The target is a bacteriocin from the Terrabacteria group, with this sequence: MAELLGEAAPAFTTYWASVGRKVRYPAGGGTWEYGFWDAKARSYFTVNRCHTSTVTVNDRTQRSINTRGGQKSIAELWATNLPGTKDSYYYNFC

The starting binder is a helical miniprotein of 79 residues: SEMLRRYRFRLLEQIQTLRRNIRIEQARARAAAKDDSKDGKRQLKSALQSLKELKANLKEAQAYVRKVERAMAEEAANQ

Backbone model:
């Protein structure tokens, strides 16, 4: 499975590596949408088997329910793009 | 510097987005409050939790704008 991490640079720069909606097509199949937009860190995954998605912002984590094939799993956290904020986005299979 | 001005601008955009989402969640809370069903109670609890988090994020962003504005003022004073 693929895991992408947001990386923050310190001191008054915009440093969210994951700002904006990104789309990836994992080798194991499916469509993975993730990133920070519209005030939320988001990880959405659609694939033809049981799956989940997860977001982490600093110390907070939200994981989707176990999601059946063909439906989009949804993981979201309200977030602010500040220096030092760490965001991480995941998908997984059940 | 231009980097500070750009960052201030992006923070202000984020504040605008947070305020818009607060309005949306307030409307969701008002609608849910009128619905006596189990789903209405669930939606209300969800909306109130979202508002708590959004308001905390807004305060944090506003505090950071002040930090950026201080840095800009200090930079100007040192020219």
């Amino acid at each position: 499975m693929a895991e992408l991490l947001g990386e923050a640079a310190p001191a008054f720069t915009t440093y969210w590596a994951s700002v904006g909606r990104k789309v990836r097509y994992p080798a194991g199949g499916g469509t993975w949408e993730y990133g920070f937009w519209d005030a939320k860190a988001r990880s959405y995954f659609t694939v033809n088997r049981c799956h989940t998605s997860t977001v982490t912002v600093n110390d907070r984590t939200q994981r989707s329910i176990n999601t059946r094939g063909g439906q989009k799993s949804i993981a979201e956290l309200w977030a602010t793009n500040l220096p030092g904020t760490k965001d991480s986005y995941y998908y997984n299979f059940c | 510097s231009e980097m500070l001005r750009r960052y201030r601008f992006r923070l202000l955009e984020q504040i605008q987005t947070l305020r818009r989402n607060i309005r949306i969640e307030q409307a969701r809370a008002r609608a849910a409050a009128k619905d006596d069903s189990k789903d209405g109670k669930r939606q209300l609890k969800s909306a109130l939790q979202s508002l708590k988090e959004l308001k905390a994020n807004l305060k944090e962003a506003q505090a950071y704008v002040r930090k950026v504005e201080r840095a800009m003022a200090e930079e100007a004073a040192n020219q």

The site on the target includes the strand residues Phe36, Arg60 and Trp78, the helix residue Trp16, and the loop residues Asp38, Ala39 and Ala79 through Pro83. Every statement about binding here comes from a computed assessment of a predicted structure, and nothing is measured. Each round mutates the current lead, the best design so far, and is compared with it.

## Round 1: Leu54 to Phe

Problem: Leu54, in the binder's second helix, rests against target Trp78. What happens when it becomes Phe?

Solution: Predicted binding is much weaker, and the starting design stays the lead. The variant has no reliable pose, but the larger, rigid ring plausibly does not fit beside the tryptophan.

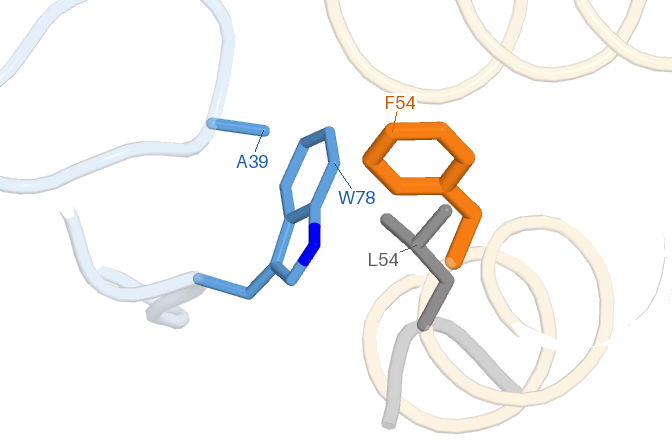
Binder Leu54 to Phe near target Ala39 and Trp78, with the old side chain gray, the new one orange and target residues blue. The close-ups each come from a single predicted structure, whose polar contacts are dashed; the text follows the consensus of the predictions, so the two can differ.

## Round 2: Asn57 to Asp

Problem: One helical turn along, binder Asn57 touches target Ala79. How does the similarly sized Asp fare?

Solution: The mutation is computed to be strongly unfavorable and is dropped. The binder cannot be placed with confidence. Since the shape hardly changes, the new negative charge or the lost hydrogen bond donor is the likely cause.

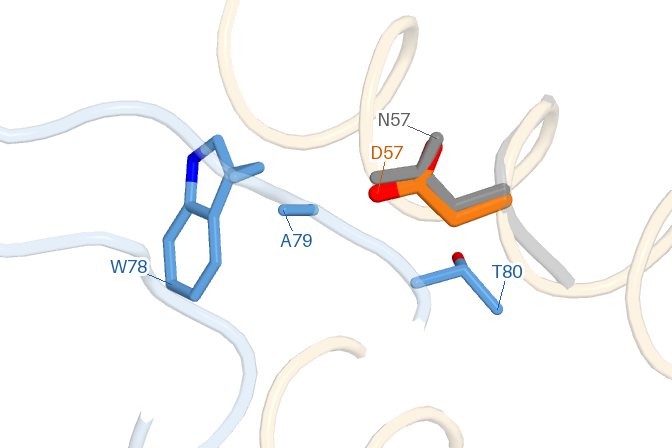
Binder Asn57 to Asp, laid onto the earlier pose, near target Trp78, Ala79 and Thr80.

## Round 3: Gln14 to Val

Problem: Gln14, in the binder's first helix, contacts target Thr80 and Asn81 and hydrogen bonds to the latter's backbone. What does Val do here?

Solution: This variant is predicted to bind far worse and is set aside. No dependable pose emerges. Short, beta-branched valine may be unable to reach the target.

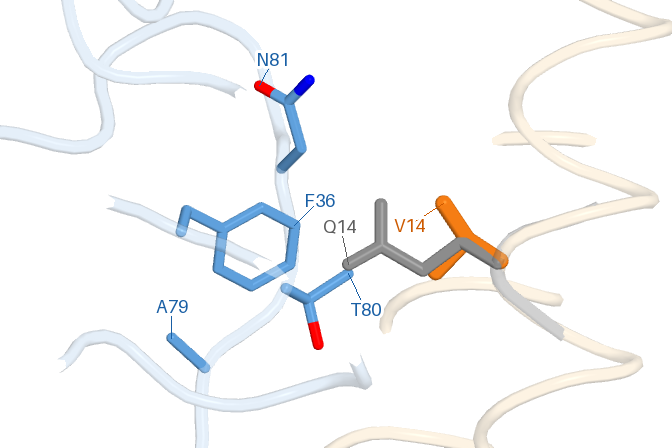
Binder Gln14 to Val, overlaid on the earlier pose, near target Phe36, Thr80 and Asn81.

## Round 4: Glu53 to Leu

Problem: Glu53, in the binder's second helix, lies against target Trp78. What follows from replacing it with nonpolar Leu?

Solution: The mutation is predicted to destabilize the complex severely, so Glu53 stays. The variant's contacts are uncertain. Leucine may fall short because it lacks a charge to complement nearby target Arg60.

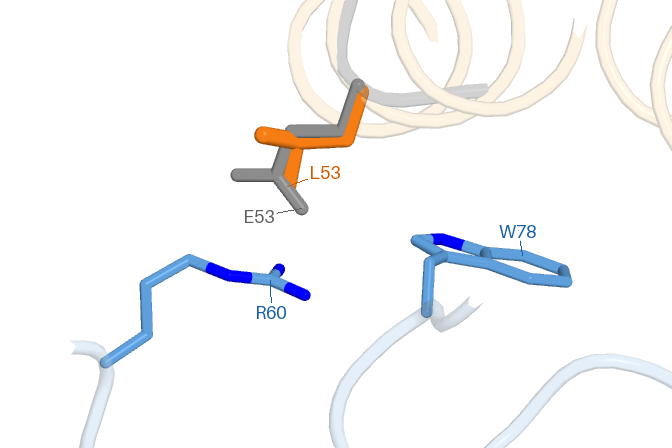
Binder Glu53 to Leu beside target Arg60 and Trp78.

## Round 5: Arg6 to Met

Problem: Arg6, early in the binder's first helix, has no consistent contact with the target. What is the effect of Met?

Solution: Predicted binding is stronger, and this variant becomes the current lead. Met6 makes no lasting contact either, and binder Gln14 loses touch with target Thr80, so the contacts do not explain the gain.

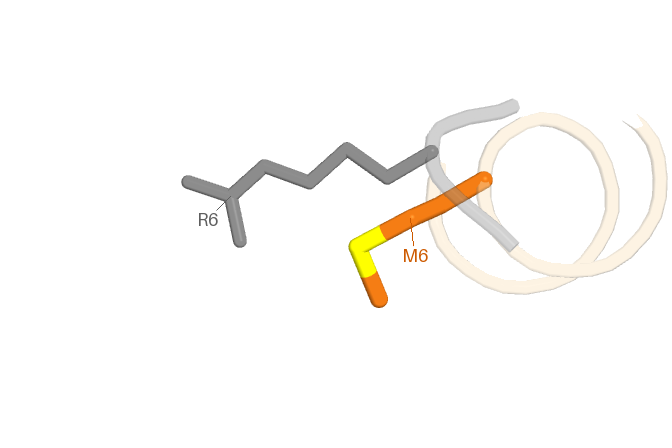
Binder Arg6 to Met, with no target residue close enough to draw.

## Round 6: Asn21 to Arg and Tyr64 to Leu

Problem: Binder Asn21, in the first helix, hydrogen bonds to target Asp38 and touches Trp78. Binder Tyr64, in the second, covers target Leu82 and Pro83. What if they become Arg and Leu, respectively?

Solution: The double mutant is expected to be a much weaker binder, and neither mutation is kept. Its pose is unresolved. Crowding by arginine or loss of the aromatic ring could be responsible, but this round cannot separate them.

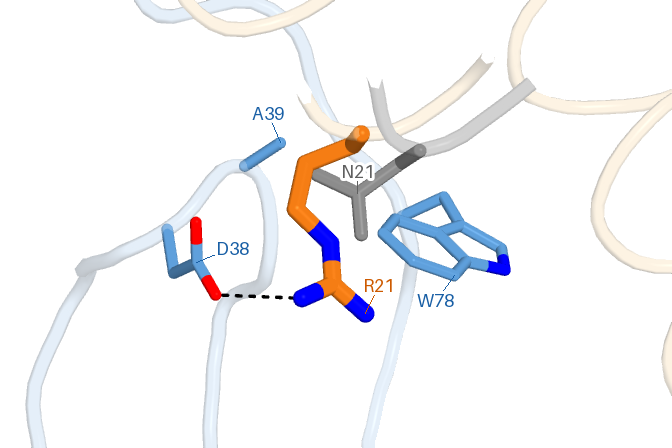
Binder Asn21 to Arg near target Asp38, Ala39 and Trp78.

## Round 7: Asn57 to Met

Problem: In the current lead, binder Asn57 touches target Ala79, hydrogen bonds to the backbone of target Trp78, and bonds through its own backbone to target Thr80. How does Met compare?

Solution: It is computed to be unfavorable, and Asn57 remains. Methionine lies against target Trp78 and Ala79 but makes neither hydrogen bond. Together with the Asp result, this suggests that a compact, neutral amide suits the position.

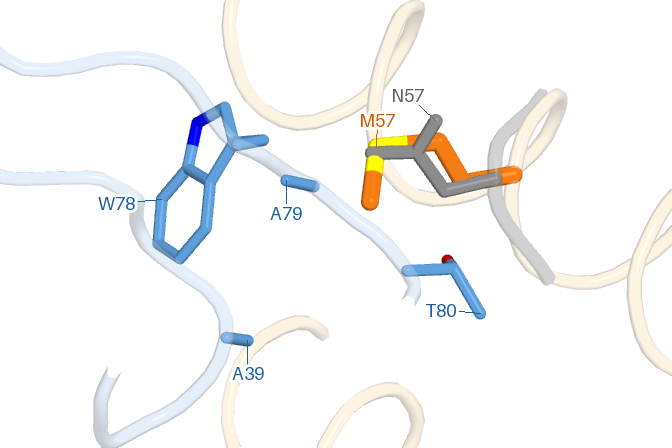
Binder Asn57 to Met among target Ala39, Trp78, Ala79 and Thr80.

## Round 8: Leu54 to Ile

Problem: Binder Leu54 sits against target Trp78. What happens with its isomer, Ile?

Solution: The variant is predicted to bind worse and is not kept. Ile54 still meets the tryptophan, but binder Glu25 and Ser50 lose their contacts with it, including the serine's hydrogen bond. Binder Leu18 gains contact with target Ala39, and binder Asn57 gains hydrogen bonds to target Thr80. The altered branching may shift the helices at the expense of the fit around the ring.

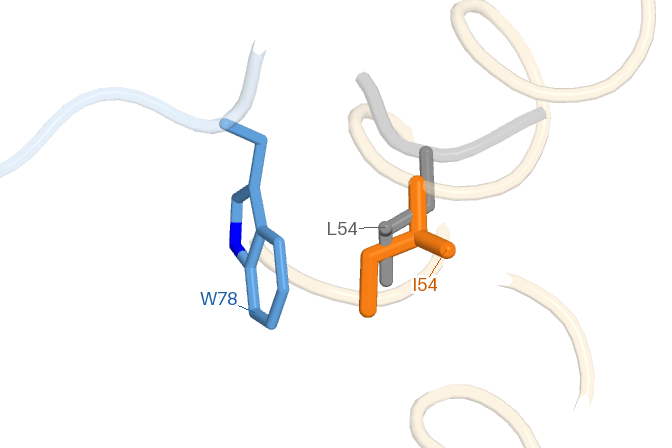
Binder Leu54 to Ile beside target Trp78.

## Round 9: Gln14 to Ser and Leu54 to Arg

Problem: Binder Gln14 touches target Asn81 and bonds to its backbone, while binder Leu54 meets target Trp78. How do Ser at 14 and Arg at 54 fare together?

Solution: Predicted binding is far weaker, and both are discarded. The model finds no trustworthy arrangement. Serine may be too short, and arginine too long and polar, though neither effect is isolated.

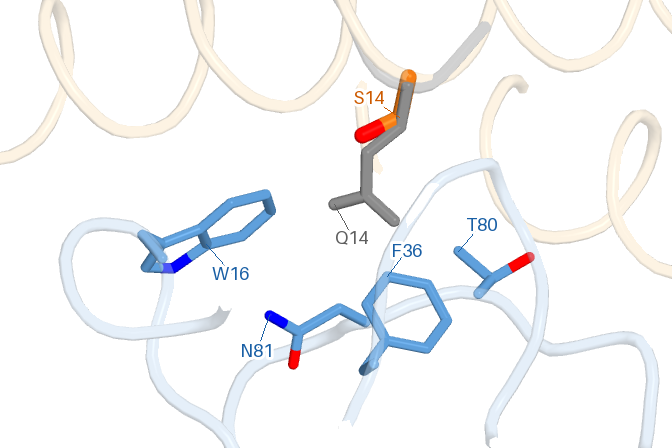
Binder Gln14 to Ser, placed on the earlier pose, near target Trp16, Phe36, Thr80 and Asn81.

## Round 10: Leu18 to Ile

Problem: Leu18, in the binder's first helix, only grazes target Ala39 and Thr80. What comes of changing it to Ile?

Solution: The mutation is predicted to stabilize the complex and joins Met6 in the current lead. Ile18 brushes the same two residues just as lightly, leaving the gain unexplained by contacts.

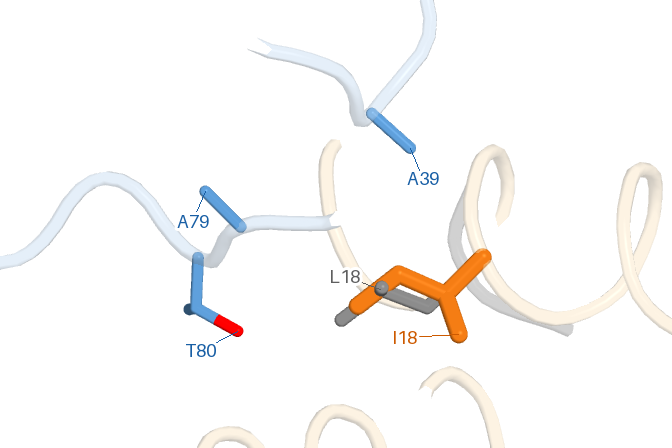
Binder Leu18 to Ile near target Ala39, Ala79 and Thr80.

## Round 11: Thr17 to Tyr

Problem: Binder Thr17, also in the first helix, leans on the target loop at Asp38 and Ala39. What does the much larger Tyr do?

Solution: Predicted binding is about the same, so Thr17 stays. Tyrosine touches target Asp38 but not Ala39, and binder Asn21 gains a hydrogen bond to the aspartate's backbone. These small changes may offset each other.

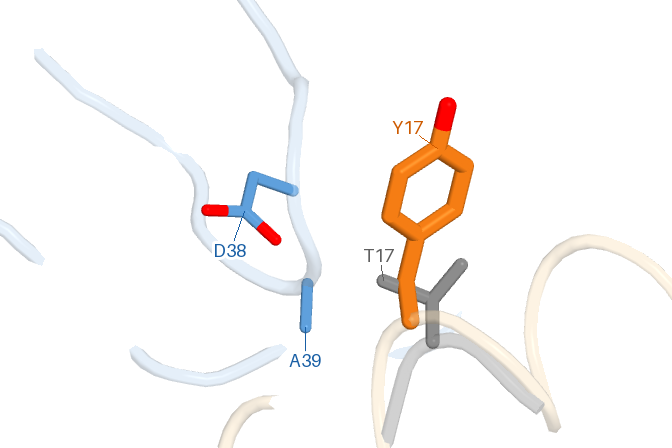
Binder Thr17 to Tyr beside target Asp38 and Ala39.

## Round 12: Tyr64 to Leu

Problem: Binder Tyr64 spans target Leu82 and Pro83. What happens when Leu replaces it with no accompanying mutation?

Solution: The change is computed to be highly unfavorable and is rejected. Leu64 reaches target Leu82 but loses Pro83, while binder Gln14 regains target Thr80. Aromatic rings often stack well on proline, which may be what leucine cannot replace. This mutation could therefore account for the round 6 result.

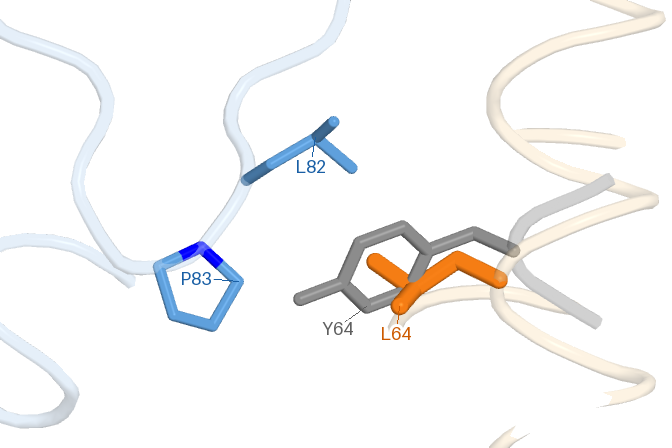
Binder Tyr64 to Leu beside target Leu82 and Pro83.

## Round 13: Leu54 to Val

Problem: How does the smaller Val perform in place of binder Leu54, against target Trp78?

Solution: The variant is expected to be a far weaker binder, and Leu54 is retained. Valine still touches the ring, while binder Asn21 moves its hydrogen bond from the side chain of target Asp38 to its backbone. With Phe and Ile also disfavored, leucine's particular shape seems to matter more than hydrophobicity alone.

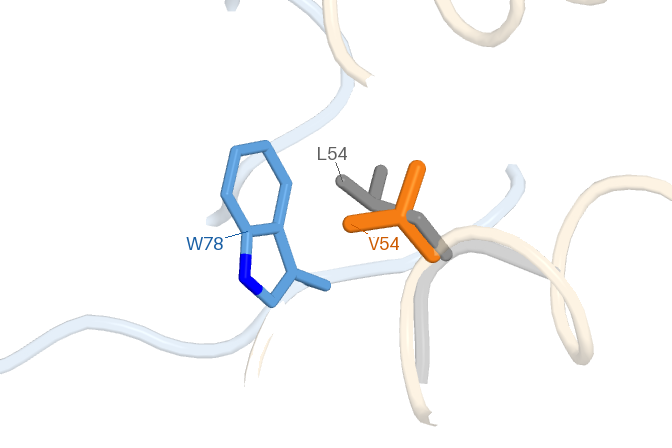
Binder Leu54 to Val beside target Trp78.

## Round 14: Gln14 to Leu

Problem: Binder Gln14 contacts target Asn81 and hydrogen bonds to its backbone. What is the result of putting Leu there?

Solution: This design is predicted to bind better and becomes the current lead. Leu14 trades target Asn81 for Trp16, Ala39 and Thr80. Binder Asn57 settles against target Thr80 and loses its bond to the Trp78 backbone. Leucine probably reaches a largely nonpolar patch that the shorter valine cannot.

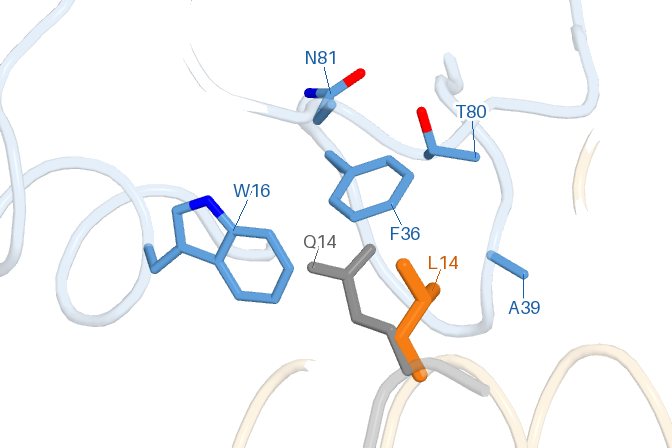
Binder Gln14 to Leu among target Trp16, Phe36, Ala39, Thr80 and Asn81.

## Round 15: Arg10 to Gln

Problem: Arg10, in the binder's first helix, touches target Ala17. How does neutral Gln compare?

Solution: The mutation is computed to be roughly neutral and is not adopted. Gln10 meets target Tyr15 and Trp16 instead, and binder Leu14 adds target Phe36. The two sets of contacts appear to be of similar worth.

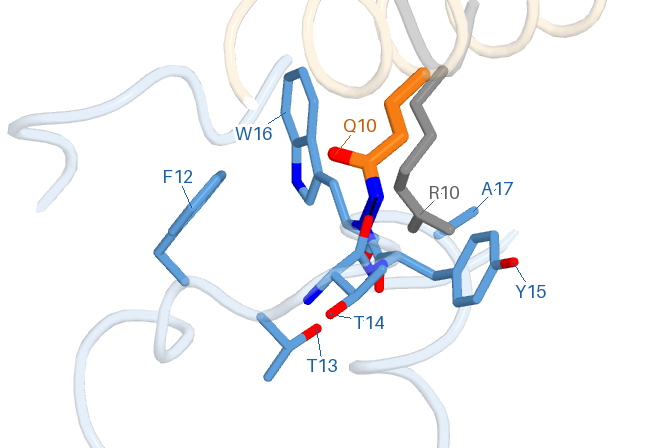
Binder Arg10 to Gln beside the target stretch from Phe12 to Ala17.

## Round 16: Leu11 to Thr and Asn21 to Val

Problem: In the binder's first helix, Leu11 contacts target Trp16, and Asn21 now contacts only target Trp78. What if they become Thr and Val, respectively?

Solution: The pair is computed to be favorable, and both enter the current lead. Thr11 merely skims target Leu82, while Val21 stays against target Trp78. Binder Leu14 exchanges target Ala39 for Phe36, and binder Tyr7 loses target Trp16. Valine may offer the tryptophan a better nonpolar surface, but neither mutation can be credited alone.

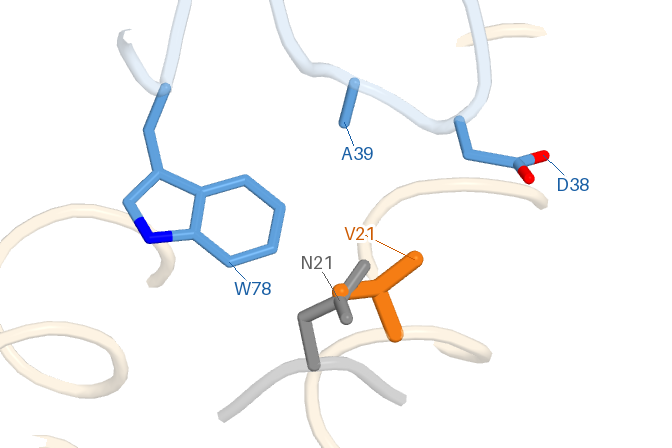
Binder Asn21 to Val near target Asp38, Ala39 and Trp78.

## Round 17: Ser50 to Asn

Problem: Ser50, in the binder's second helix, both touches and hydrogen bonds to target Trp78. What does Asn do in its place?

Solution: Predicted binding is essentially unchanged, and Ser50 stays. Asparagine preserves both interactions, although binder Glu25 loses contact with the ring. Either small polar side chain seems able to fill this role.

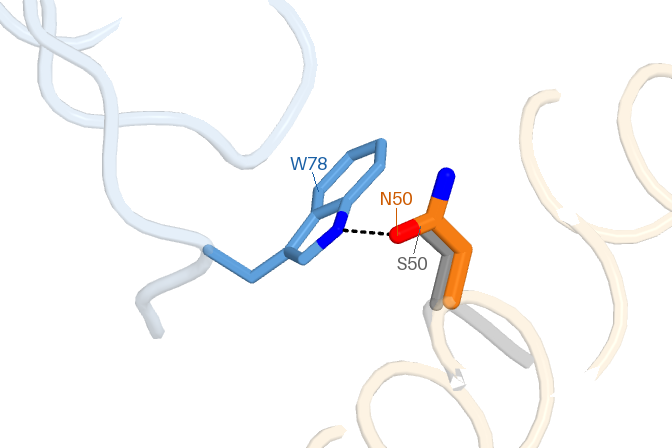
Binder Ser50 to Asn beside target Trp78.

## Round 18: Arg10 to Gln

Problem: With Thr11 and Val21 in the binder, its Arg10 has no persistent target contact. How does Gln fare in this setting?

Solution: The variant is predicted to bind about equally well, so the current lead stands. Binder Gln10, Met6 and Tyr7 all gain contact with target Trp16, which suggests that extra packing there adds little.

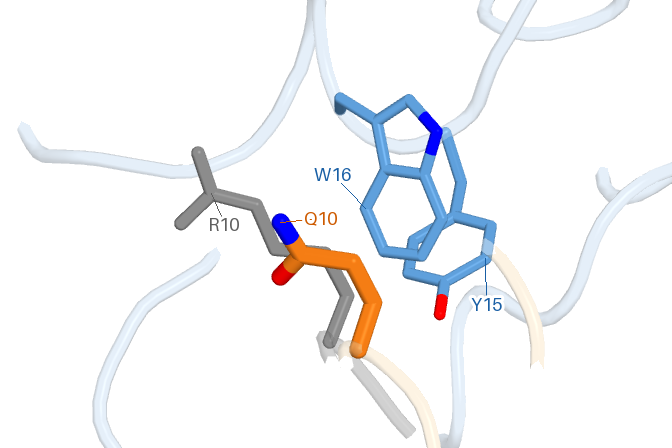
Binder Arg10 to Gln near target Tyr15 and Trp16.

## The resulting design

The best design overall comes from round 16 and is predicted to bind far better than the start. It carries Arg6 to Met, Leu11 to Thr, Gln14 to Leu, Leu18 to Ile and Asn21 to Val.

Its sequence is: SEMLRMYRFRTLELIQTIRRVIRIEQARARAAAKDDSKDGKRQLKSALQSLKELKANLKEAQAYVRKVERAMAEEAANQ

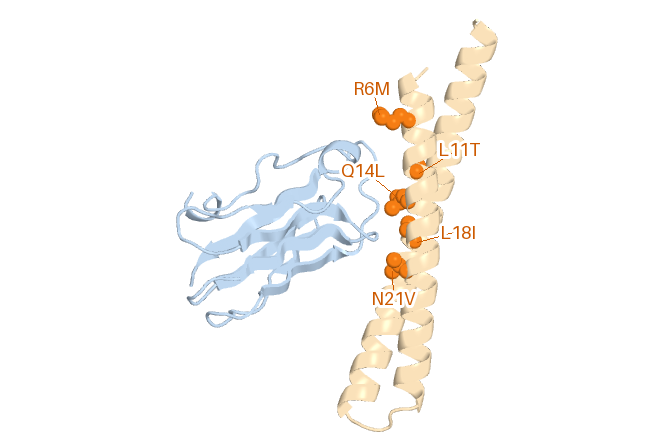
The final complex, with the target pale blue, the binder pale orange and side chains that differ from the start as orange spheres.

## What this target wants from a binder

The predictions favor a close fit around target Trp78, supplied by binder Val21, Glu25, Ser50, Glu53 and Leu54. Binder position 54 prefers leucine to every alternative tried, while position 50 accepts Ser or Asn as a hydrogen bond partner. Two modelled salt bridges accompany this cluster, from binder Glu53 to target Arg60 and from binder Arg20, which is never varied, to target Asp38.

Along the target loop from Ala79 to Pro83, the predictions favor a neutral amide at binder position 57, tyrosine's ring at 64, and a nonpolar side chain at 14 long enough to reach target Phe36 as well. Binder Met6 and Ile18 are favored for reasons the contacts do not reveal, and positions 10 and 17 tolerate the substitutions tried.

The binder changes to avoid, by these predictions, are an aromatic or beta-branched residue at 54, a short side chain at 14, Asp or Met at 57, and leucine in place of Glu53 or Tyr64.